Designing an antibody Fv against bacterial ribonuclease VapC

Target, ribonuclease VapC: MFIDASALVAILCAETGYVTLADHLRSSGRPITSAFAIFETVMALSRKNGLSVEDGETEVRRFLVSAGIAIVAIADDESQAALAAHARFGKGRGHPAQLNMGDCFAYACARTHDVPLLFVGDDFPRTDIRLATV

Starting Fv, with its heavy (HC) and light (LC) chains each numbered sequentially: VH: QVQLVQSGAEVKKPGASVKVSCKAFGYVGLLALIHWVRQAPGQGLEWVGWINPYLGGTNYAQKFQGRVTMTRDTSISTAYMELSRLRSDDTAVYYCARTDTPWFGSIIWGQGTMVTVSS VL: DIQMTQSPSSVSASVGDRVTIACRASESILIDLNWYQQRPGKAPQLLIYAASRLASGVPSRFSGSGSGTDFTLTINSLQPEDFATYYCQQLYSSPLTFGGGTKLEIK

Co-folded model of the target and the binder:
Amino acid sequence: MFIDASALVAILCAETGYVTLADHLRSSGRPITSAFAIFETVMALSRKNGLSVEDGETEVRRFLVSAGIAIVAIADDESQAALAAHARFGKGRGHPAQLNMGDCFAYACARTHDVPLLFVGDDFPRTDIRLATV
Amino acid sequence: QVQLVQSGAEVKKPGASVKVSCKAFGYVGLLALIHWVRQAPGQGLEWVGWINPYLGGTNYAQKFQGRVTMTRDTSISTAYMELSRLRSDDTAVYYCARTDTPWFGSIIWGQGTMVTVSS
Amino acid sequence: DIQMTQSPSSVSASVGDRVTIACRASESILIDLNWYQQRPGKAPQLLIYAASRLASGVPSRFSGSGSGTDFTLTINSLQPEDFATYYCQQLYSSPLTFGGGTKLEIK
Repeated sequence: MFIDASALVAILCAETGYVTLADHLRSSGRPITSAFAIFETVMALSRKNGLSVEDGETEVRRFLVSAGIAIVAIADDESQAALAAHARFGKGRGHPAQLNMGDCFAYACARTHDVPLLFVGDDFPRTDIRLATV
Repeated sequence: QVQLVQSGAEVKKPGASVKVSCKAFGYVGLLALIHWVRQAPGQGLEWVGWINPYLGGTNYAQKFQGRVTMTRDTSISTAYMELSRLRSDDTAVYYCARTDTPWFGSIIWGQGTMVTVSS
Repeated sequence: DIQMTQSPSSVSASVGDRVTIACRASESILIDLNWYQQRPGKAPQLLIYAASRLASGVPSRFSGSGSGTDFTLTINSLQPEDFATYYCQQLYSSPLTFGGGTKLEIK
């Protein structure tokens, strides 16, 4: 199961539906995330809670350790998959999914690791990615 | 486990304010939440809101928005709930309760604080 | 606001009985539901979280089930200490509303 930044933020900030997200995450045998998802999550904590980047990174990494979430690399296979996702579903491409760059890399990591995606919002359901919460 | 100790009972007149404290002893994680829940005599439980005692983020039930303020003092590991413009139907026991984000398998409750609003 | 409806409001039972308490949400709350036990004059205590998971230290005679809108707390083989009031609470969206409670009494 790949854990998107949207799910990390919802769990850490106790947003709507976060108990179910946390339960899905807890039930995963091999939860993974990426360096880019960590970056996005820290930026969101800075905006929502006023955390410094340093404090936000500390809390996010503490959560990843406690939840047993592994960090996977973003390599050229992910860049190719992210570009393909952007061409089909990206913001400004005429598709209703409107994936931003972070979404495209979450999509790519889930595809290259052949795992479902845990997320919040309406964008990923409008794509062909396998969903953990559906 | 966190132990939560609340301030003592209060008697207030209508229109006054009350501030209830909830002191945590032991470890409290950076993303833990302190909830406030009240119970009028002989009645059920009513959620008032939560505060993150380290980060200061809050969430209030709409019914209390504009009358409730939740704060904390991290130097003494204490969360506060202040309720203003008190009415007789605010008479209740006020509980604080700690949950661990993201894991909810353990909740620690304070002993409760009786707040009586009478003319 | 999401309304939480508990039934029955009270139930009389004997030690050793099996009791089932229902909780219904006015809209889907997925599995974001807790069950609590409250003894007279005491603070509530967590029994079940995420609809079906036992809280630490809770006896296995307690179980929870359901998802979406319909949830059930079951107590198998009632013990004397189980006579209390039981509440459900949704944690899906603010305000995090409770059910009205179910008082479990000795027959």

Every structure and every verdict on binding here comes from prediction rather than measurement.

Q: What do HC Leu33Trp and LC Tyr92Leu do to the starting design?

A: The modelled interaction gets much weaker, so the starting design remains the current lead. LC Tyr92, in CDR-L3, lies against target Thr16 and Gly17 and shares a backbone hydrogen bond with the glycine. Leucine only grazes Thr16, and nearby CDR-L1 loses contacts too. HC Trp33 adds bulk but merely brushes target Cys13 and Ala14.

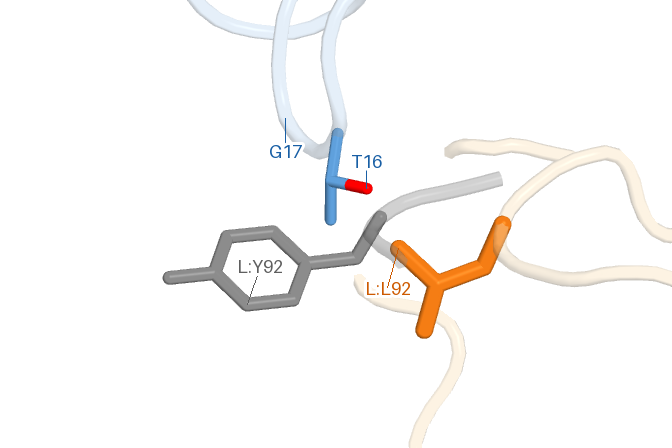
LC Tyr92Leu, with the old side chain gray, the new one orange, and target Thr16 and Gly17 blue. Throughout, dashed lines are the polar contacts of just the one model drawn; the text counts only contacts that most of the models share.

Q: How about HC Leu31Phe in CDR-H1, with HC Thr101Leu, Pro102Ile and Trp103Asp in CDR-H3?

A: The modelled interaction gets stronger, and this variant becomes the current lead. HC Phe31 keeps target Leu12 and trades Glu59 for Arg62, Phe63 and Ser66. HC Leu101 settles against target Leu12 and Tyr18, where threonine hardly engaged, and HC Ile102 reaches beyond target Phe63 to Arg26 and Ala67. HC Asp103 makes little contact, so broader nonpolar packing is the likely benefit.

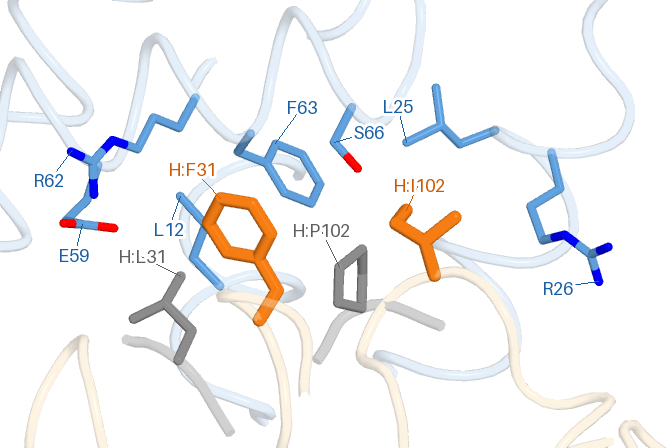
HC Leu31Phe and Pro102Ile with target Leu12, Arg26, Arg62, Phe63 and Ser66.

Q: What follows from HC Leu55Lys and Ile102Gln with LC Asp32Met and Ala50His?

A: A far weaker modelled interaction, and the variant is dropped. No reliable pose emerges, so the new contacts are unknown. Plausibly, methionine cannot replace the hydrogen bonds from LC Asp32 to target Thr20, and glutamine suits target Phe63 and Ala67 less well than HC Ile102.

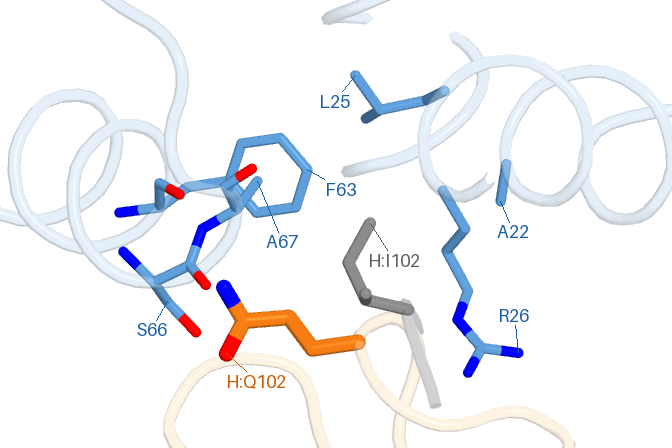
HC Ile102Gln, laid onto the earlier design's pose, near target Arg26, Phe63 and Ala67.

Q: Suppose the swaps are HC Phe31Ile, Ile102Pro and Phe104Leu, plus LC Ser93Asp?

A: The modelled interaction is about unchanged, and the current lead stays. HC Ile31 gives up target Arg62 and Ser66, HC Pro102 loses target Arg26, and HC Leu104 loses target Ala22, but all retain nonpolar contacts. A new hydrogen bond from LC Asp93 to target Thr16 may offset the losses.

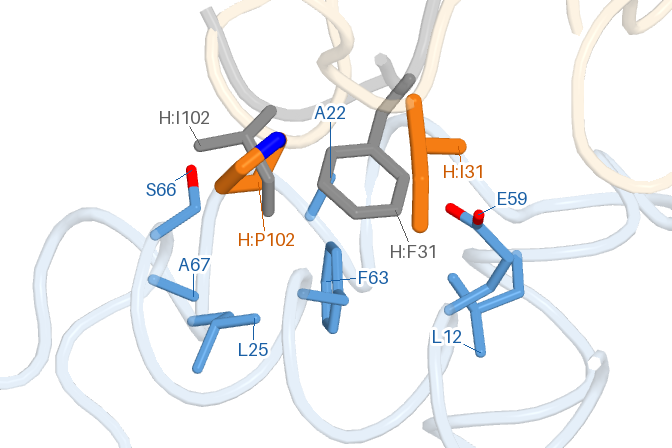
HC Ile102Pro and Phe31Ile beside target Leu12, Glu59, Phe63 and Ala67.

Q: Where do HC Leu55His and Phe104Trp with LC Ile31Lys and Ser93Lys take us?

A: The modelled interaction weakens sharply, and nothing is kept. The variant cannot be placed with confidence. Tryptophan might crowd target Tyr18, Val19 and Ala22, where HC Phe104 fits, and lysine might disturb the packing of LC Ile31 against target Thr20 and Asp23.

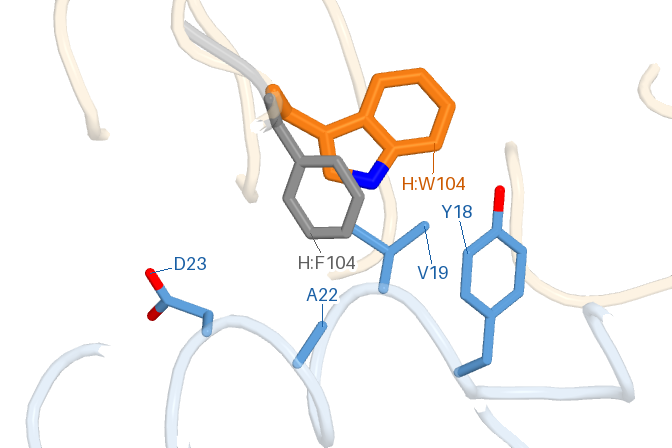
HC Phe104Trp with target Tyr18, Val19, Ala22 and Asp23.

Q: What happens with HC Leu55Glu and LC Asp32Lys?

A: The modelled interaction gets much weaker, leaving the current lead in place. With no dependable pose, only the old contacts offer clues. LC Asp32 accepts a hydrogen bond from the backbone of target Thr20, which a lysine side chain cannot do. HC Leu55 rests against target Glu59, which could repel a glutamate.

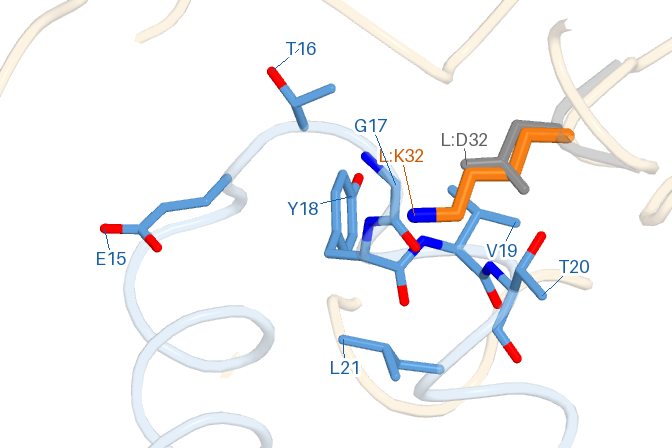
LC Asp32Lys, laid onto the earlier design's pose, near target Gly17, Val19 and Thr20.

Q: And HC Leu30Glu together with HC Phe104Leu?

A: This pair strengthens the modelled interaction and is carried forward. HC Leu30 simply leans on target Arg62, whereas glutamate keeps that contact and adds a salt bridge. HC Leu104 holds target Val19 and Ala22 while exchanging Tyr18 for Asp23, and CDR-L1 gains hydrogen bonds to target Val19 and Thr20. Charge pairing probably helps, though neither swap is tested alone.

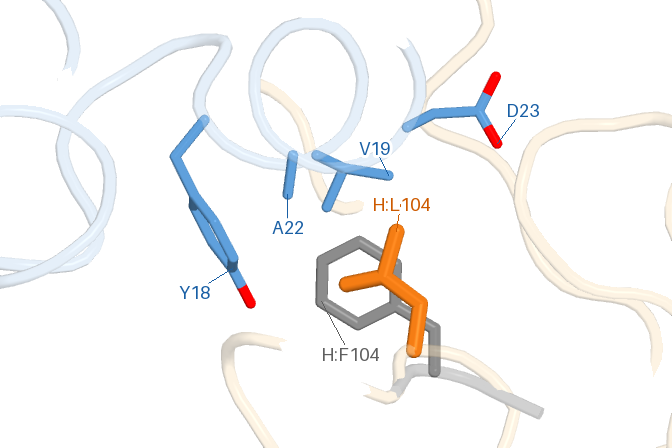
HC Phe104Leu among target Tyr18, Val19, Ala22 and Asp23.

Q: How does a variant with HC Phe31Ile, Leu55Asn and Asp103Glu and LC Tyr92Leu compare?

A: Its modelled interaction is far weaker, and it is set aside. HC Ile31 retains only target Phe63 from the patch that phenylalanine covers. LC Leu92 keeps the backbone bond to target Gly17 but loses the packing there, and CDR-L1 loosens. HC Glu103 preserves a salt bridge to target Arg26 and HC Asn55 bonds to target Glu59, apparently without making up the difference.

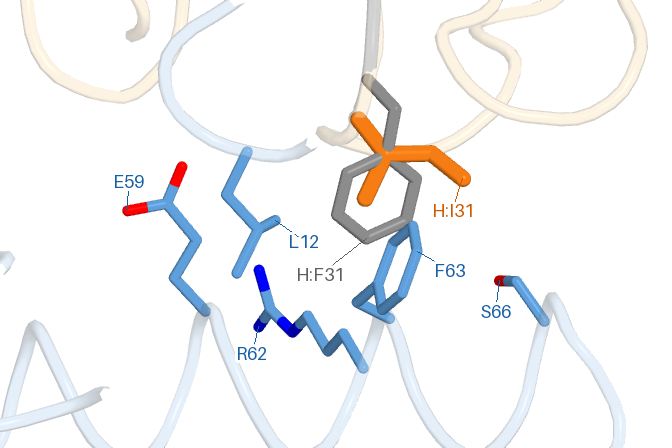
HC Phe31Ile with target Leu12, Arg62, Phe63 and Ser66.

Q: What if HC Ile102Pro and Asp103Trp restore the starting residues at those positions?

A: The modelled interaction gets weaker, so the current lead stands. Proline still meets target Phe63 and Ala67, and tryptophan lies against target Arg26 and Ala67, but the salt bridge from HC Asp103 to Arg26 disappears. HC Glu30, Leu101 and Leu104 also shed packing, so the cost may be spread across the interface.

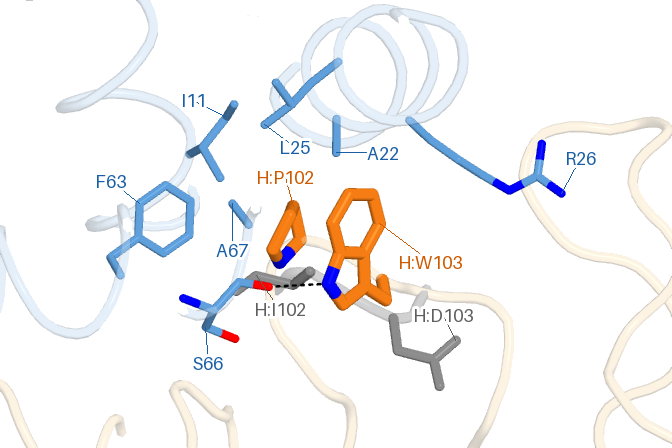
HC Ile102Pro and Asp103Trp near target Leu25, Arg26, Phe63, Ser66 and Ala67.

Q: What comes of HC Gly29Asn, Asn52Leu, Gly57Arg and Thr99His?

A: A stronger modelled interaction, and all four swaps enter the current lead. The old residues had little or no contact. Now, in CDR-H2, HC Leu52 and Arg57 both press against target Cys13, and the arginine hydrogen-bonds to that residue's backbone and to target Asn49. HC Asn29 and His99 only skim the surface, which suggests that the enlarged CDR-H2 footprint matters more.

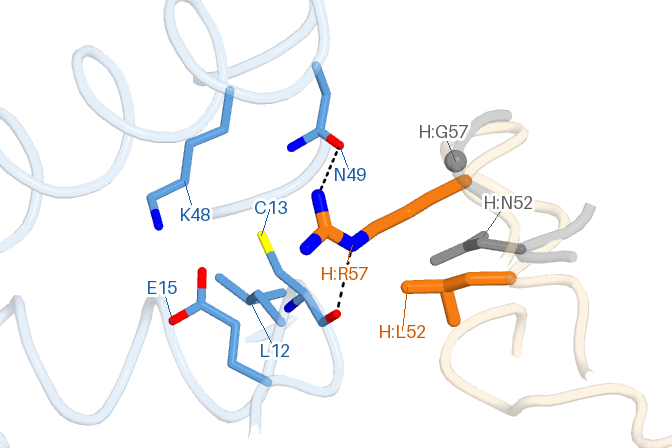
HC Gly57Arg and Asn52Leu beside target Leu12, Cys13 and Asn49.

Q: What is the effect of HC Leu33Asn, Leu52Arg and Ile102Val with LC Ile31Leu?

A: The modelled interaction becomes much weaker, and the swaps are discarded. HC Asn33 largely loses leucine's packing against target Ala14 and Tyr18. HC Val102 lets go of target Ala67, and LC Leu31 trades packing against target Thr20 and Asp23 for a backbone hydrogen bond. HC Arg52 leaves target Cys13 and forms a salt bridge with Glu59, but the lost fit seems to outweigh such gains.

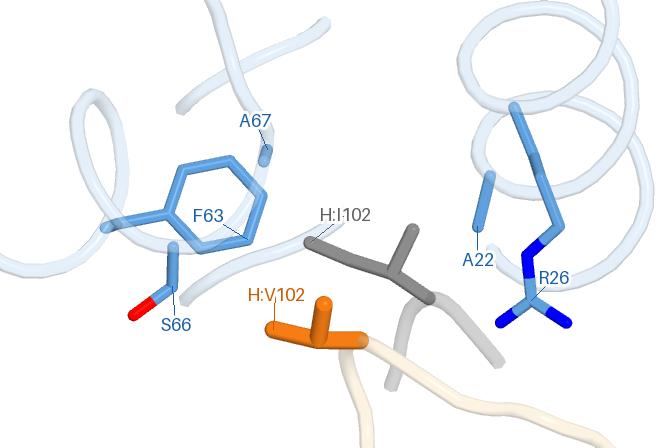
HC Ile102Val with target Arg26, Phe63, Ser66 and Ala67.

Q: How do HC Asp103Trp and Leu104Ile fare?

A: The modelled interaction holds roughly level, and the current lead is retained. Tryptophan stays against target Arg26 without the salt bridge, while isoleucine keeps target Val19 and Asp23 but loses Ala22. That salt bridge therefore looks dispensable here, hinting that proline contributed to the earlier decline with HC Ile102Pro and Asp103Trp.

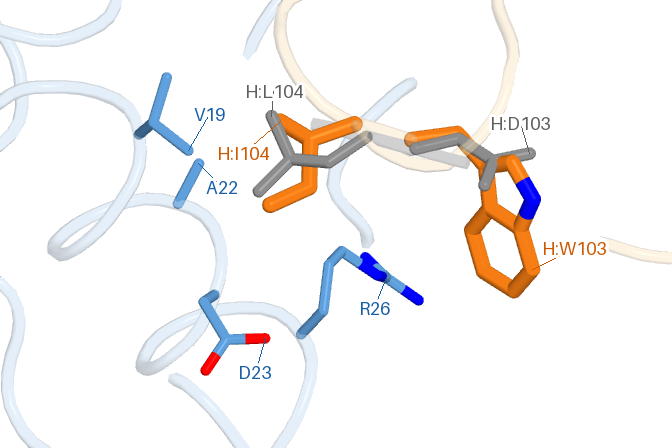
HC Leu104Ile and Asp103Trp beside target Val19, Ala22, Asp23 and Arg26.

Q: What about going back with HC Glu30Leu and Leu104Phe?

A: That greatly weakens the modelled interaction, so HC Glu30 and Leu104 stay. Leucine removes an unfavorable charge near target Glu59, but also the salt bridge to target Arg62. Phenylalanine loses target Asp23, and its CDR-H3 neighbors lose packing against target Arg26. This agrees with the pair's earlier benefit, still without separating the two swaps.

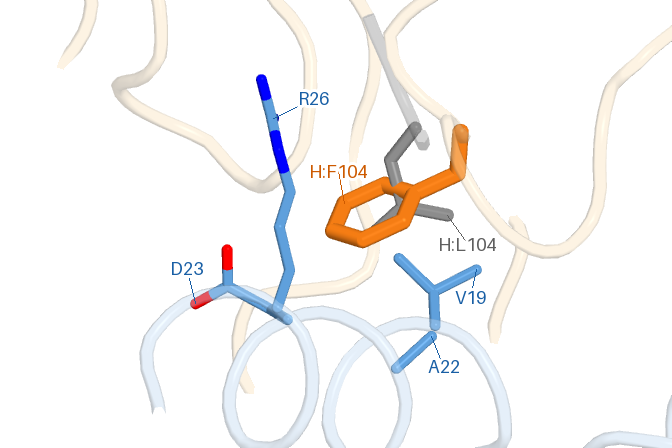
HC Leu104Phe with target Val19, Ala22, Asp23 and Arg26.

Q: Suppose HC Leu33Lys, Tyr54Leu and Arg57Lys come with LC Tyr92Thr?

A: The modelled interaction gets far weaker, and the current lead is unchanged. HC Leu54 lacks tyrosine's hydrogen bond to the backbone of target Leu12. HC Lys57 still bonds to target Cys13 but loses the packing there and the bond to Asn49. LC Thr92 loses target Gly17, and CDR-L1 loosens again. A new hydrogen bond from HC Lys33 to target Tyr18 appears insufficient to compensate.

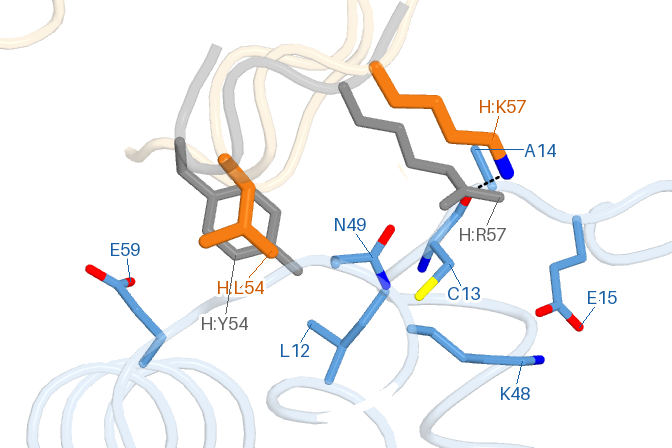
HC Arg57Lys and Tyr54Leu near target Leu12, Cys13, Asn49 and Glu59.

Q: What do HC Leu33Phe, Leu52Ile, Leu55Tyr and Ile102Asp bring?

A: A much weaker modelled interaction, so none is adopted. HC Phe33 and Tyr55 preserve their predecessors' contacts, but HC Ile52 loses target Cys13. HC Asp102 exchanges packing against target Arg26, Phe63 and Ala67 for a hydrogen bond to Ser66. A charge beside that largely nonpolar patch is probably costly.

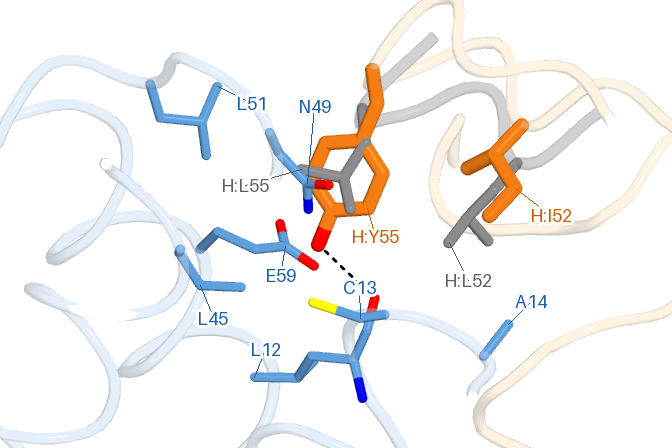
HC Leu55Tyr and Leu52Ile with target Leu12, Cys13, Asn49 and Leu51.

The best design overall has a far stronger modelled interaction than the start and a confidently predicted interface. It keeps the original LC and carries HC Gly29Asn, Leu30Glu, Leu31Phe, Asn52Leu, Gly57Arg, Thr99His, Thr101Leu, Pro102Ile, Trp103Asp and Phe104Leu.

Its sequence: VH: QVQLVQSGAEVKKPGASVKVSCKAFGYVNEFALIHWVRQAPGQGLEWVGWILPYLGRTNYAQKFQGRVTMTRDTSISTAYMELSRLRSDDTAVYYCARHDLIDLGSIIWGQGTMVTVSS VL: DIQMTQSPSSVSASVGDRVTIACRASESILIDLNWYQQRPGKAPQLLIYAASRLASGVPSRFSGSGSGTDFTLTINSLQPEDFATYYCQQLYSSPLTFGGGTKLEIK

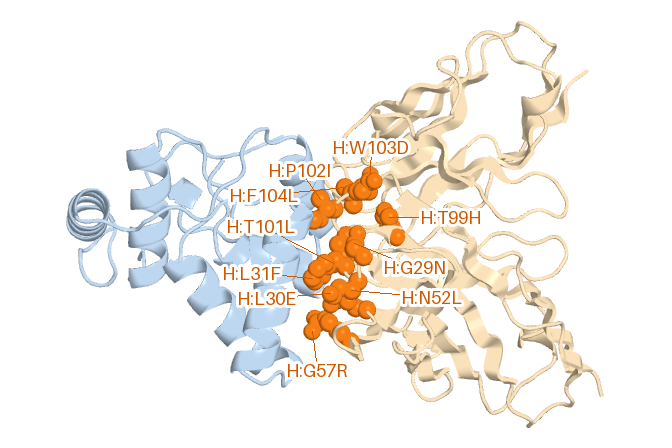
The whole final complex, with the target pale blue, the binder pale orange, and side chains that differ from the start as orange spheres.

So what does VapC want from a binder? The predictions favor nonpolar side chains across its helices: HC Phe31 on target Leu12 and Phe63, HC Leu33 and Leu101 on target Tyr18, HC Ile102 on target Phe63 and Ala67, and leucine or isoleucine at HC 104 on target Val19. In CDR-H2 they favor HC Leu52 and Leu55 for packing, with HC Tyr54 and Arg57 bonding to the target backbone at Leu12 and Cys13. They also favor an acid at HC 30 facing target Arg62, whereas HC 103 can tolerate tryptophan. On the other chain, the favored design keeps LC Asp32 bonded to target Thr20, LC Tyr92 against target Gly17, and the untested LC Arg53 paired with target Asp23.

The predictions argue against polar residues at HC 102, and against replacing HC Leu33 or Leu55, or LC Ile31, Asp32 or Tyr92. Because the swaps always come in groups, these preferences are inferences, but they suggest that a new hydrogen bond or salt bridge seldom repays the loss of close packing on this surface.